# Notebook: a 77-residue minibinder on a DUF4333 domain

The target is a DUF4333 domain-containing protein from Demequina, and the sequence used may be one domain of it.

Target sequence: MTRCAHHAGRAAAVALGATLVTSALAACTASVNLTVDADSLADKVATALQEEVGSDAPPHMDCGDEPVDIVVNETVVCALSVDGEDAVYDTIVTITAVDGTSYDFSVDVADTPR

Starting binder, the first baseline: QRLRERFRLIIYMAERVAQRADEIRIEIRRDENGIYYIFIFRRRRGGRPIYAYVYIYYNKRTGKISAAIIFDFRQDA

Predicted complex (target, then binder):
């Protein structure tokens, strides 16, 4: 749940709360992290795999419906499949580094289909 | 025959990664129960390397083989 606004969220604060930036320091330090839609993460991972493997199309990647917190060591279990095959592989995505809105991740593809 | 089917995706990905790698290293490690073979593939893209790792473990106590392929993606700033 990302309450820290990108640039556009200031309109509501201008009414009265503008004077009360006092709590912002604690809030920003206590709860600030990027979250991404699971579909966005899935697309990013699929594209990265496609590019590294050099395949004509990205694999299908399903990382569920829950928003993903982009914090170091956050882990998401995704389902990987490719066109023309029935097999679905568990694929573990782990956030390994975060720098602002940029992040690194590792992808661990299981040796046994589900 | 079943091992080939079981590891089909990992073998496919490993073959393609190996063809694109600019450096390949192999490390062999042992523990009490077996042997790890670790293939380390590096590919440079725009100044930052991308690494892939293929782990193959032979458990000599059970006779079983397991594997994993792990990609380590690092974003540019």
């Amino acid at each position: 749940m990302t309450r820290c606004a990108h640039h556009a969220g200031r309109a509501a604060a201008v009414a009265l709360g503008a004077t009360l930036v006092t709590s912002a320091l604690a809030a920003c330090t206590a709860s600030v992290n990027l979250t991404v839609d699971a579909d966005s993460l899935a697309d990013k991972v699929a594209t990265a795999l496609q590019e590294e493997v050099g395949s004509d199309a990205p694999p299908h990647m399903d990382c569920g419906d829950e928003p993903v917190d982009i914090v170091v060591n956050e882990t998401v279990v995704c389902a990987l499949s490719v066109d023309g095959e029935d097999a679905v592989y568990d694929t573990i995505v782990t956030i390994t580094a975060v720098d602002g809105t940029s992040y690194d991740f590792s992808v661990d593809v299981a040796d046994t289909p589900r | 025959q079943r091992l080939r089917e079981r590891f089909r995706l990992i073998i496919y990905m490993a073959e393609r990664v190996a063809q694109r790698a600019d450096e390949i290293r192999i490390e062999i490690r042992r523990d009490e129960n077996g042997i790890y073979y670790i293939f380390i593939f590096r590919r440079r893209r725009g100044g930052r390397p991308i690494y892939a790792y293929v782990y193959i473990y032979y458990n000599k106590r059970t006779g079983k083989i397991s594997a994993a392929i792990i990609f380590d993606f690092r974003q540019d700033a």

The chemical problem is a mixed surface. One target helix offers the acids E51 and E52 beside greasy L49 and V53, with K44 a rare positive charge. Next to it runs a strand, S102 to V109, whose backbone is free to pair. More acids (E85, D99, D104, D108, D111) ring the site. The binder answers with an arginine-rich first helix and a last strand, 69 to 75, that pairs with the target strand. Every structure and every verdict below is computed by a model, and none is a laboratory measurement.

## 1. R16P, R43H, F71L, Q75N

Four mutations arrive together. R to P at position 16 replaces a helix side chain that hydrogen-bonds to the target backbone at V53 and G54. R to H at position 43 removes a salt bridge with E52. F to L at position 71, on the pairing strand, trims a ring resting on L49, E52 and V53. Q to N at position 75 shortens a side chain lying against K44 and Y103.

The predicted effect is negative, and the baseline stays. P16 keeps only V53, H43 just grazes E52, L71 keeps its backbone pairing with V107 but loses its side-chain contacts, and N75 shifts to S102. The likely reason is the combined loss of charge pairing and greasy contact; the shares cannot be separated.

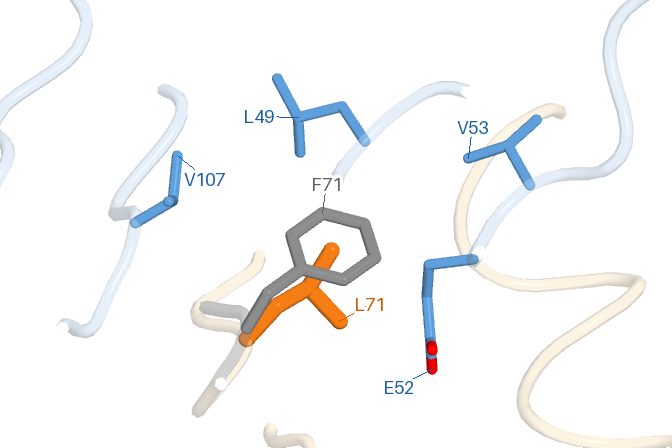
Close-up of F71L, with the old side chain gray, the new one orange and target residues L49, E52, V53 and V107 blue. Throughout, dashed lines are the polar contacts of just the one model drawn; the text follows the consensus of the predictions, so the two can differ.

## 2. A67L, F73W

A to L at position 67 changes a loop residue whose backbone hydrogen-bonds to D111. F to W at position 73 enlarges a strand ring that sits among A48, L49, E52, F105 and V107.

This mutant is less likely to bind, by the model, so the baseline stands. W73 keeps every contact F73 had, while L67 loses the hydrogen bond and merely brushes D111. Binder residue F71 also lets go of V53. The lost bond at 67 is a plausible cause, though the larger ring may contribute.

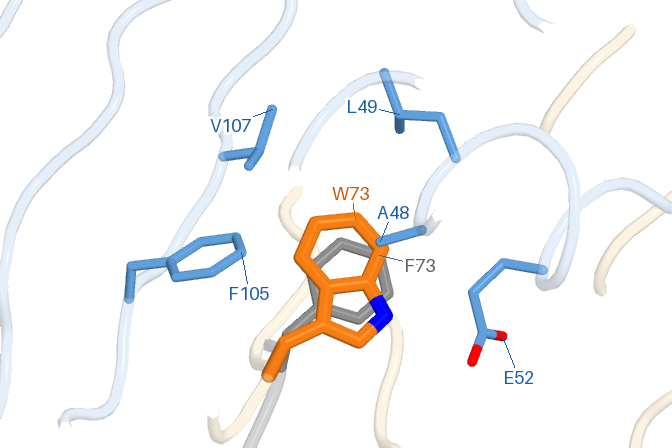
Close-up of F73W, with target residues A48, L49, E52, F105 and V107.

## 3. V17K, R43N, A67N

V to K at position 17 puts a charge on the helix where valine only skims E52. R to N at position 43 removes the partner of E52. A to N at position 67 revisits the loop residue bonded to D111 through its backbone.

A large predicted loss follows, and the baseline is unchanged. The model finds no dependable placement for this mutant, so no new contacts can be read. Losing the positive charge at 43 probably hurts beside two acids, but the trial does not isolate it.

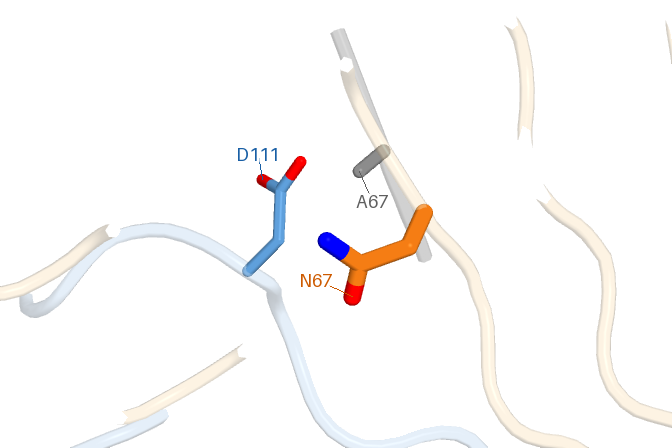
Close-up of A67N, with target residue D111.

## 4. R43Y, I50V, F73P, Q75N

R to Y at position 43 again removes the salt bridge with E52. I to V at position 50 shaves a strand side chain that touches E52. F to P at position 73 alters the middle of the pairing strand, where the backbone bonds to F105 and the ring covers the greasy patch. Q to N at position 75 repeats an earlier mutation.

The mutant is predicted to be strongly deleterious, and the baseline holds. No trustworthy complex emerges. Proline has no backbone N–H to offer and fits poorly in a paired strand, which makes P73 the leading suspect, not a proven one.

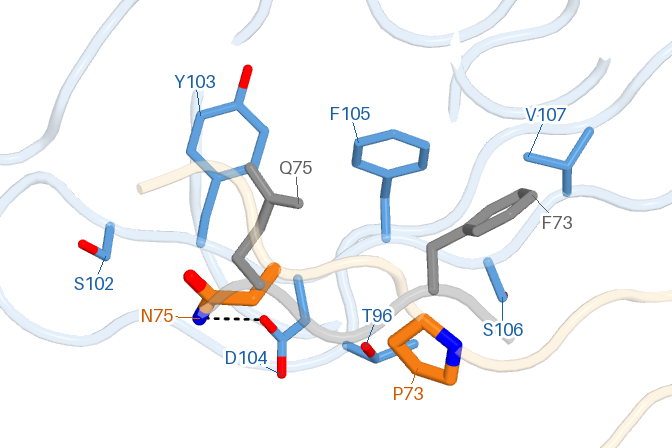
Close-up of F73P and Q75N, with target residues T96, S102, Y103, D104, F105, S106 and V107.

## 5. F73L, Q75E

F to L at position 73 swaps the ring over A48, L49, E52, F105 and V107 for a smaller greasy side chain. Q to E at position 75 adds a negative charge where glutamine lies against K44 and Y103.

Here the model expects a gain, and both mutations enter the new baseline. L73 holds A48, E52 and F105 but gives up L49 and V107. E75 forms a salt bridge with K44, and its backbone now pairs with Y103. Nearby, R74 reaches D99 and D76 reaches S102. Opposite charges meeting at K44 are a likely part of the gain.

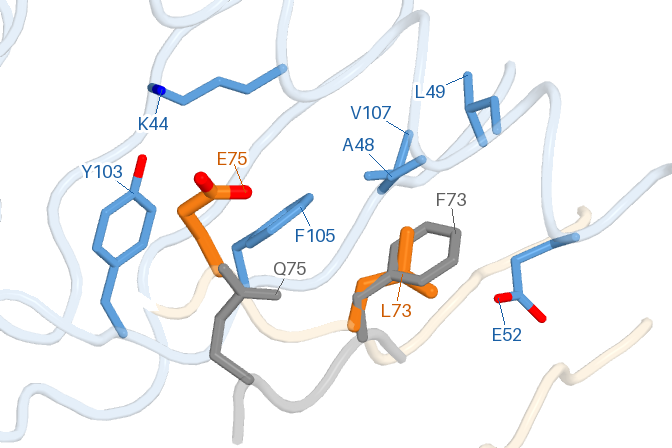
Close-up of F73L and Q75E, with target residues K44, A48, L49, E52, Y103, F105 and V107.

## 6. I11Y, I69L

I to Y at position 11 changes a helix residue with no steady target contact. I to L at position 69 changes a strand residue that pairs with V109 through its backbone and rests its side chain there too.

Predicted affinity decreases, so the baseline remains. L69 keeps the pairing but not the side-chain contact. Elsewhere R6 loses its salt bridge with D111 and F71 leaves V53, while F7 gains T112. The lost charge pair may matter most, but the contacts do not say which mutation causes it.

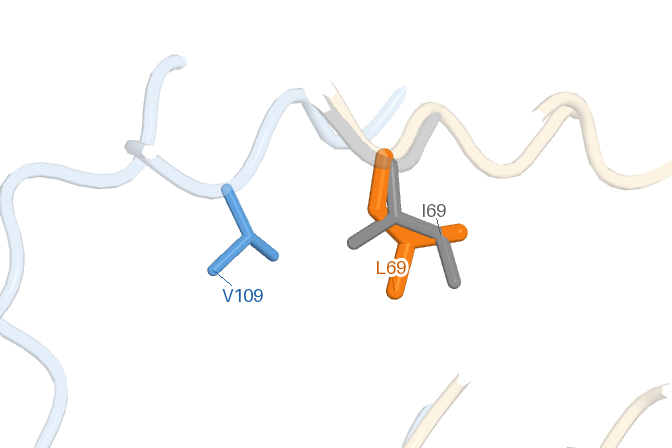
Close-up of I69L, with target residue V109.

## 7. K60L, I69L

K to L at position 60 alters a loop residue away from the target. I to L at position 69 returns, again at the strand position beside V109.

Once more the mutant is predicted to be deleterious, and the baseline is kept. L60 still touches nothing on the target; L69 keeps its backbone pairing and loses side-chain contact, and F71 again releases V53. Reduced greasy contact is a reasonable reading, with K60L an unresolved second factor.

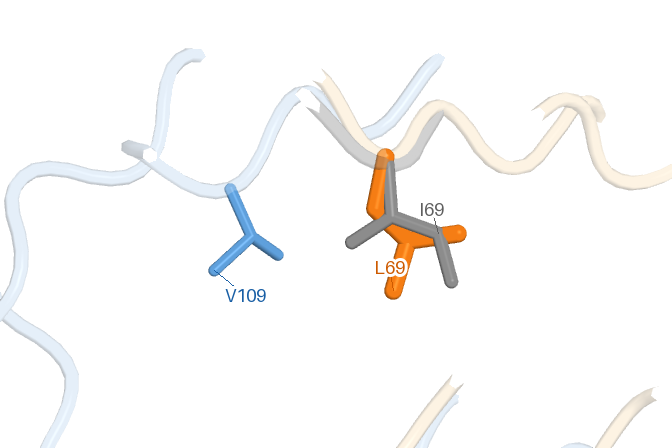
Close-up of I69L in this second pairing, with target residue V109.

## 8. A68P, I70V, A77L

A to P at position 68 changes a loop residue grazing D108 and V109. I to V at position 70 trims a strand side chain resting on D108. A to L at position 77 enlarges the last residue, whose backbone bonds to S102.

By the model, this mutant is more likely to bind, and all three mutations join the baseline. P68 adds a light touch on D111, and V70 keeps D108. L77 reaches L34 and Y103 while its backbone pairs with T101, though F71 loses V107. New greasy contact at the binder's end probably helps, but the trial does not credit it alone.

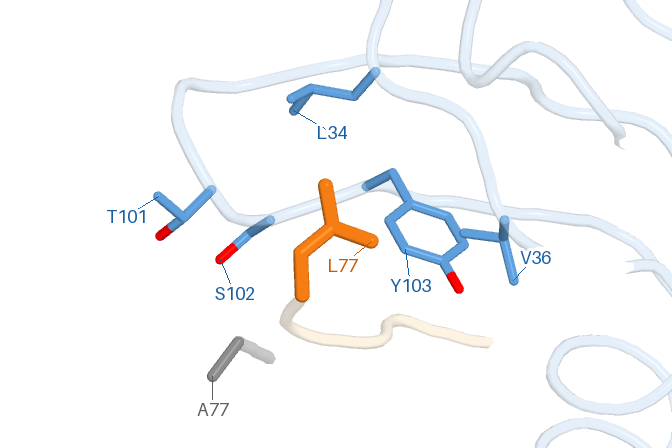
Close-up of A77L, with target residues L34, V36, T101, S102 and Y103.

## 9. R45G, I65V, I69M, R74H

R to G at position 45 strips a side chain that lightly touches E52. I to V at position 65 is away from the target. I to M at position 69 changes the side chain over V109. R to H at position 74 replaces an arginine salt-bridged to D99 and D104.

The predicted effect is strongly negative; the baseline does not move. The model cannot place this mutant reliably. Weaker positive charge opposite two aspartates is a sensible suspicion, with three other mutations in play.

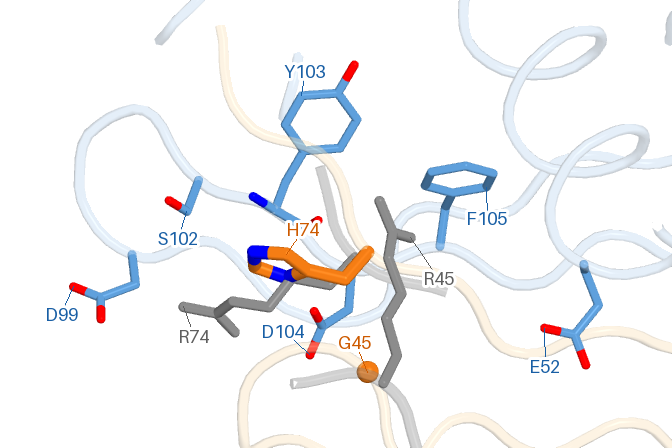
Close-up of R74H and R45G, with target residues E52, D99, S102, Y103, D104 and F105.

## 10. A67N, R74Y

A to N at position 67 again alters the loop residue whose backbone bonds to D111. R to Y at position 74 puts an uncharged ring where arginine pairs with D99 and D104.

A heavy predicted loss results, leaving the baseline intact. No credible complex is available to show new contacts. Tyrosine cannot supply the charge those aspartates meet in the baseline, which may explain much of the drop, though N67 is also present.

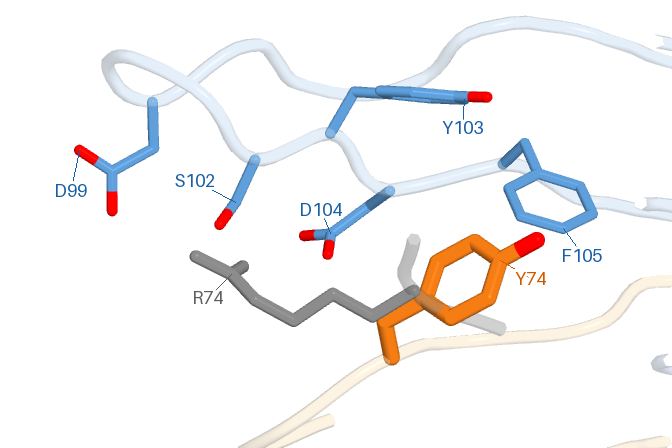
Close-up of R74Y laid onto the earlier design's pose, with target residues D99, S102, Y103, D104 and F105.

## 11. D31E, P49D, I69L, D72Y

D to E at position 31 and P to D at position 49 both sit away from the target. I to L at position 69 is tried again on the strand beside V109. D to Y at position 72 replaces an acid that only skims F105 and S106.

Predicted affinity increases, and all four mutations go into the baseline. L69 behaves as before, pairing through its backbone only. Y72 now lies against S106, and R20 gains a salt bridge with E51. Y72's added contact may help; what offsets the lost side-chain contact at 69 is not isolated.

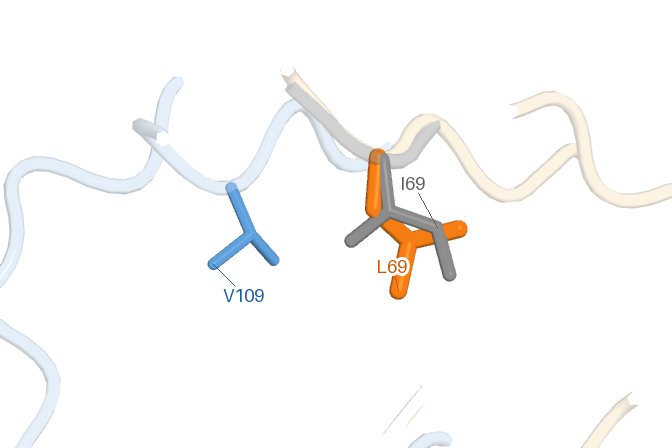
Close-up of I69L in this four-mutation background, with target residue V109.

## 12. L9N, I10F, R16Q, L77F

L to N at position 9 makes polar a helix residue resting on Y89. I to F at position 10 enlarges the neighbor that touches D111. R to Q at position 16 removes the charge from the side chain bonded to the backbone of V53 and G54. L to F at position 77 changes the end residue set among L34, T101 and Y103.

The model predicts a severe loss, and the baseline carries on. With no reliable placement, the cause stays open; asparagine's polarity against the ring of Y89 is one candidate.

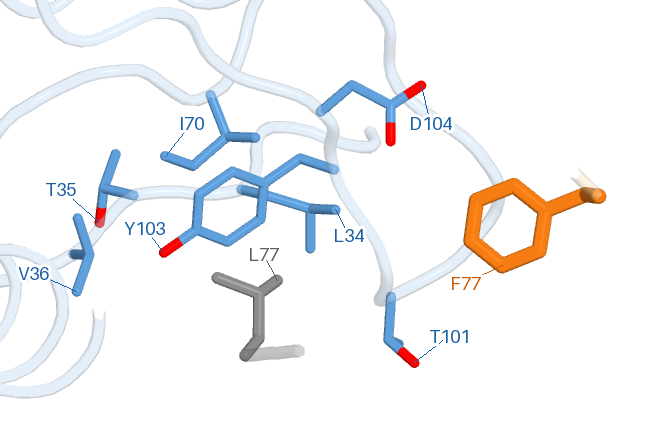
Close-up of L77F laid onto the earlier design's pose, with target residues L34, T35, V36, I70, T101, Y103 and D104.

## 13. L9M, A67G, R74K

L to M at position 9 keeps a greasy side chain near Y89. A to G at position 67 removes the small side chain from the loop residue bonded to D111. R to K at position 74 keeps the positive charge near D99 and D104.

Even so, the mutant is predicted to be far worse, and the baseline stays. This time the complex is readable. M9 adds V82, G67 keeps its hydrogen bond, I10 gains A110 and M13 gains V109. K74, however, touches D104 without a salt bridge to either aspartate. That loss is the clearest deficit, though glycine's flexibility could also count.

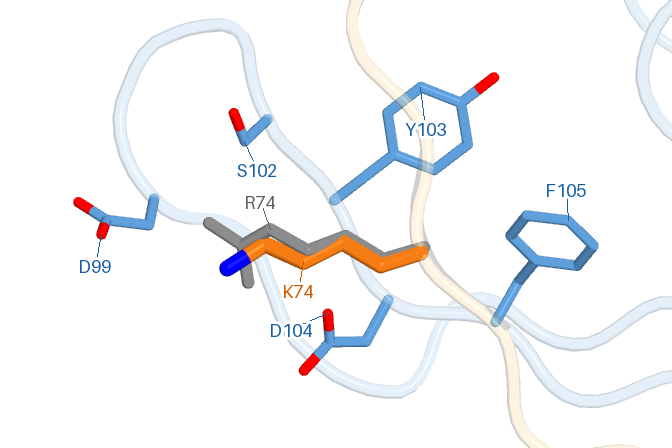
Close-up of R74K, with target residues D99, S102, Y103, D104 and F105.

## 14. Y72N, D76N

Y to N at position 72 removes the ring lying against S106. D to N at position 76 neutralizes a strand residue whose side chain bonds to S102 and whose backbone bonds to K44.

The model calls this mutant neutral, and the baseline is retained. N72 only skims F105 and S106, while N76 keeps both hydrogen bonds. An amide can hydrogen-bond much as an acid does, so the charge at 76 seems dispensable here.

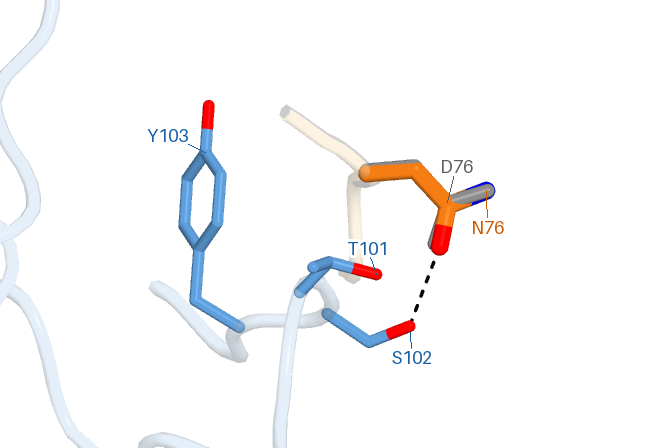
Close-up of D76N, with target residues T101, S102 and Y103.

## 15. F7Y, K64G, P68R, L73F

F to Y at position 7 adds a hydroxyl to a helix ring on D111. K to G at position 64 is away from the target. P to R at position 68 brings a positive charge to a loop near D108, V109 and D111. L to F at position 73 restores the starting ring over E52 and F105.

The outcome is a predicted loss, so none of this is carried forward. Contacts actually grow: Y7 adds T112, R68 forms a salt bridge with D108, and F73 regains A48, L49 and V107. Yet R20 loses its salt bridge with E51 and D76 its backbone bond to K44. Those losses may outweigh the gains, but the contacts do not settle it.

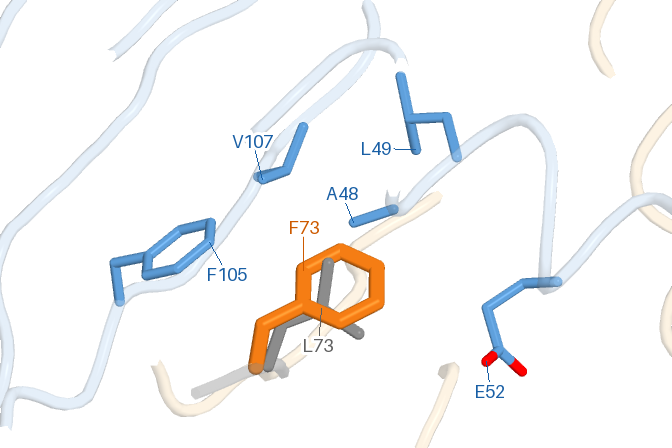
Close-up of L73F, with target residues A48, L49, E52, F105 and V107.

## 16. M13L, R20E, I50T, V70E

M to L at position 13 reshapes a helix side chain on V53. R to E at position 20 reverses the charge that pairs with E51 and bonds to the backbone of E51 and E52. I to T at position 50 shrinks a contact with E52. V to E at position 70 places an acid against D108.

Predicted binding falls sharply, and the baseline survives. No dependable complex forms. Two new acids facing target acids should repel, the likeliest explanation, although the other mutations are not excluded.

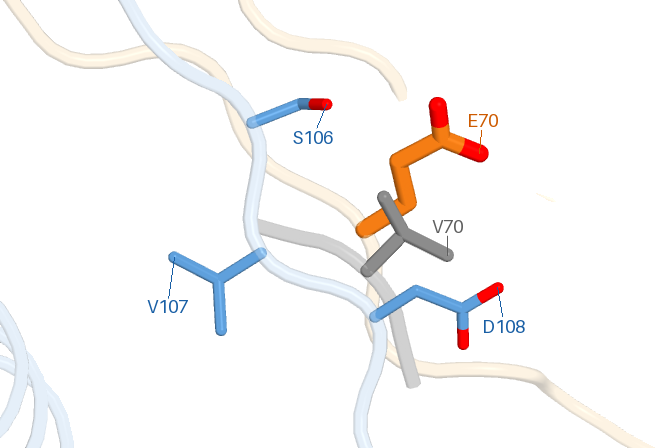
Close-up of V70E, with target residues S106, V107 and D108.

## 17. R8P, E75G

R to P at position 8 removes a helix salt bridge with E85. E to G at position 75 deletes a side chain resting on K44, Y103 and F105.

The predicted effect is close to nil, and the baseline is left as it is. P8 skims Y89, G75 keeps only its backbone pairing with Y103, and F7 gains T112. Perhaps neither lost side chain carries much in this background, or changes cancel; the contacts cannot tell.

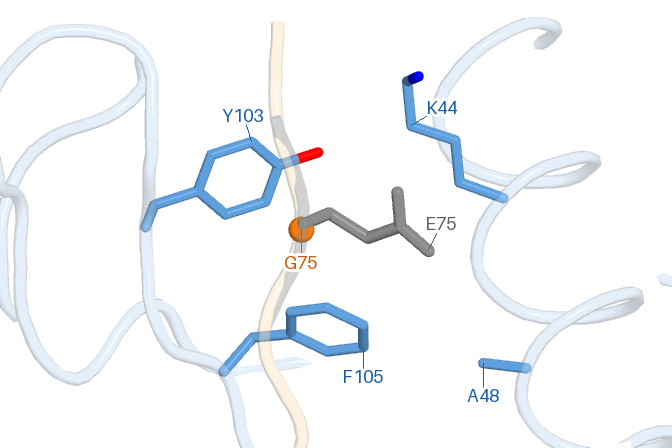
Close-up of E75G, with target residues K44, A48, Y103 and F105.

## 18. I10Y, A67G, R43D

I to Y at position 10 enlarges the helix residue on D111. A to G at position 67 again changes the loop residue bonded to D111. R to D at position 43 reverses the charge that pairs with E51 and E52.

This mutant is much less likely to bind, by the model, and the baseline is final. Its placement is unreliable. An aspartate facing two glutamates should repel, a probable though unisolated cause.

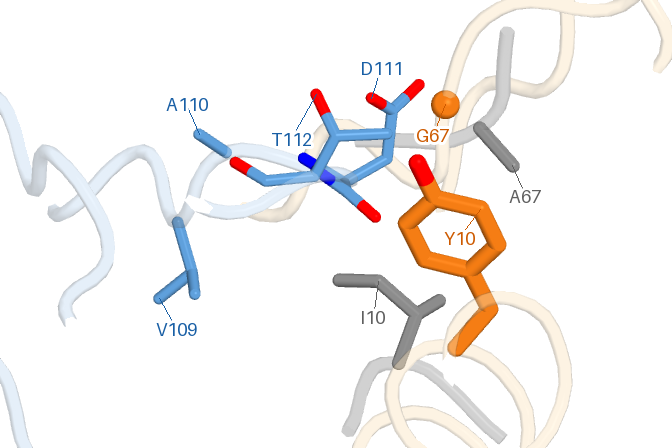
Close-up of I10Y and A67G laid onto the earlier design's pose, with target residues V109, A110, D111 and T112.

## What this target wants

The overall best is the mutant from trial 11, predicted to be far better than the start. It carries F73L, Q75E, A68P, I70V, A77L, D31E, P49D, I69L and D72Y.

Final sequence: QRLRERFRLIIYMAERVAQRADEIRIEIRREENGIYYIFIFRRRRGGRDIYAYVYIYYNKRTGKISAPLVFYLREDL

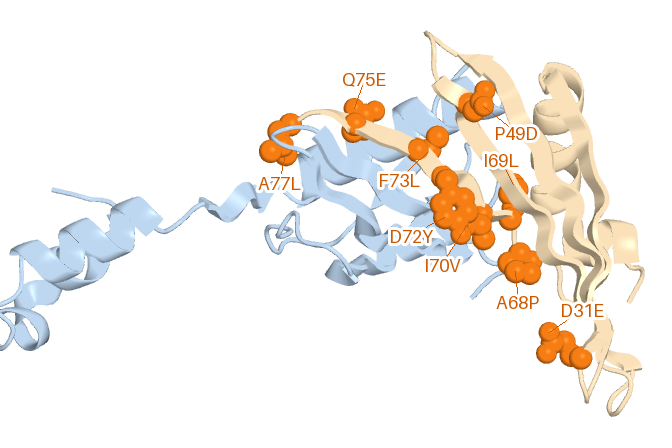
The whole final complex, target pale blue and binder pale orange, with side chains that differ from the start as orange spheres.

The predictions favor positive charge facing the target's acids. Binder R43 meets E51 and E52, R20 meets E51, and R74 meets D99 and D104. Every replacement tried at these positions falls in a losing mutant, including lysine at 74, though always with other mutations. R16, bonded to the target backbone at V53 and G54, follows the same pattern. R8 looks more expendable.

Along the pairing strand, the backbone bonds to F105, V107 and V109 are worth protecting, and proline at 73 is a poor bet. Leucine suits 73 in the best design, while larger rings there appear only in losing mutants. Position 69 depends on context: leucine loses twice and then sits in a winner. Position 70 favors small and greasy over acidic, and 77 favors leucine. Glutamate at 75 arrives with a gain, yet glycine later costs little, so its value is uncertain.

On the helix, greasy L9 and I10 are best left alone, as is A67 in the loop, where every change tried sits in a losing mutant. Above all, the predictions advise against placing new acids beside the target's own, and against assuming that more contacts mean better binding.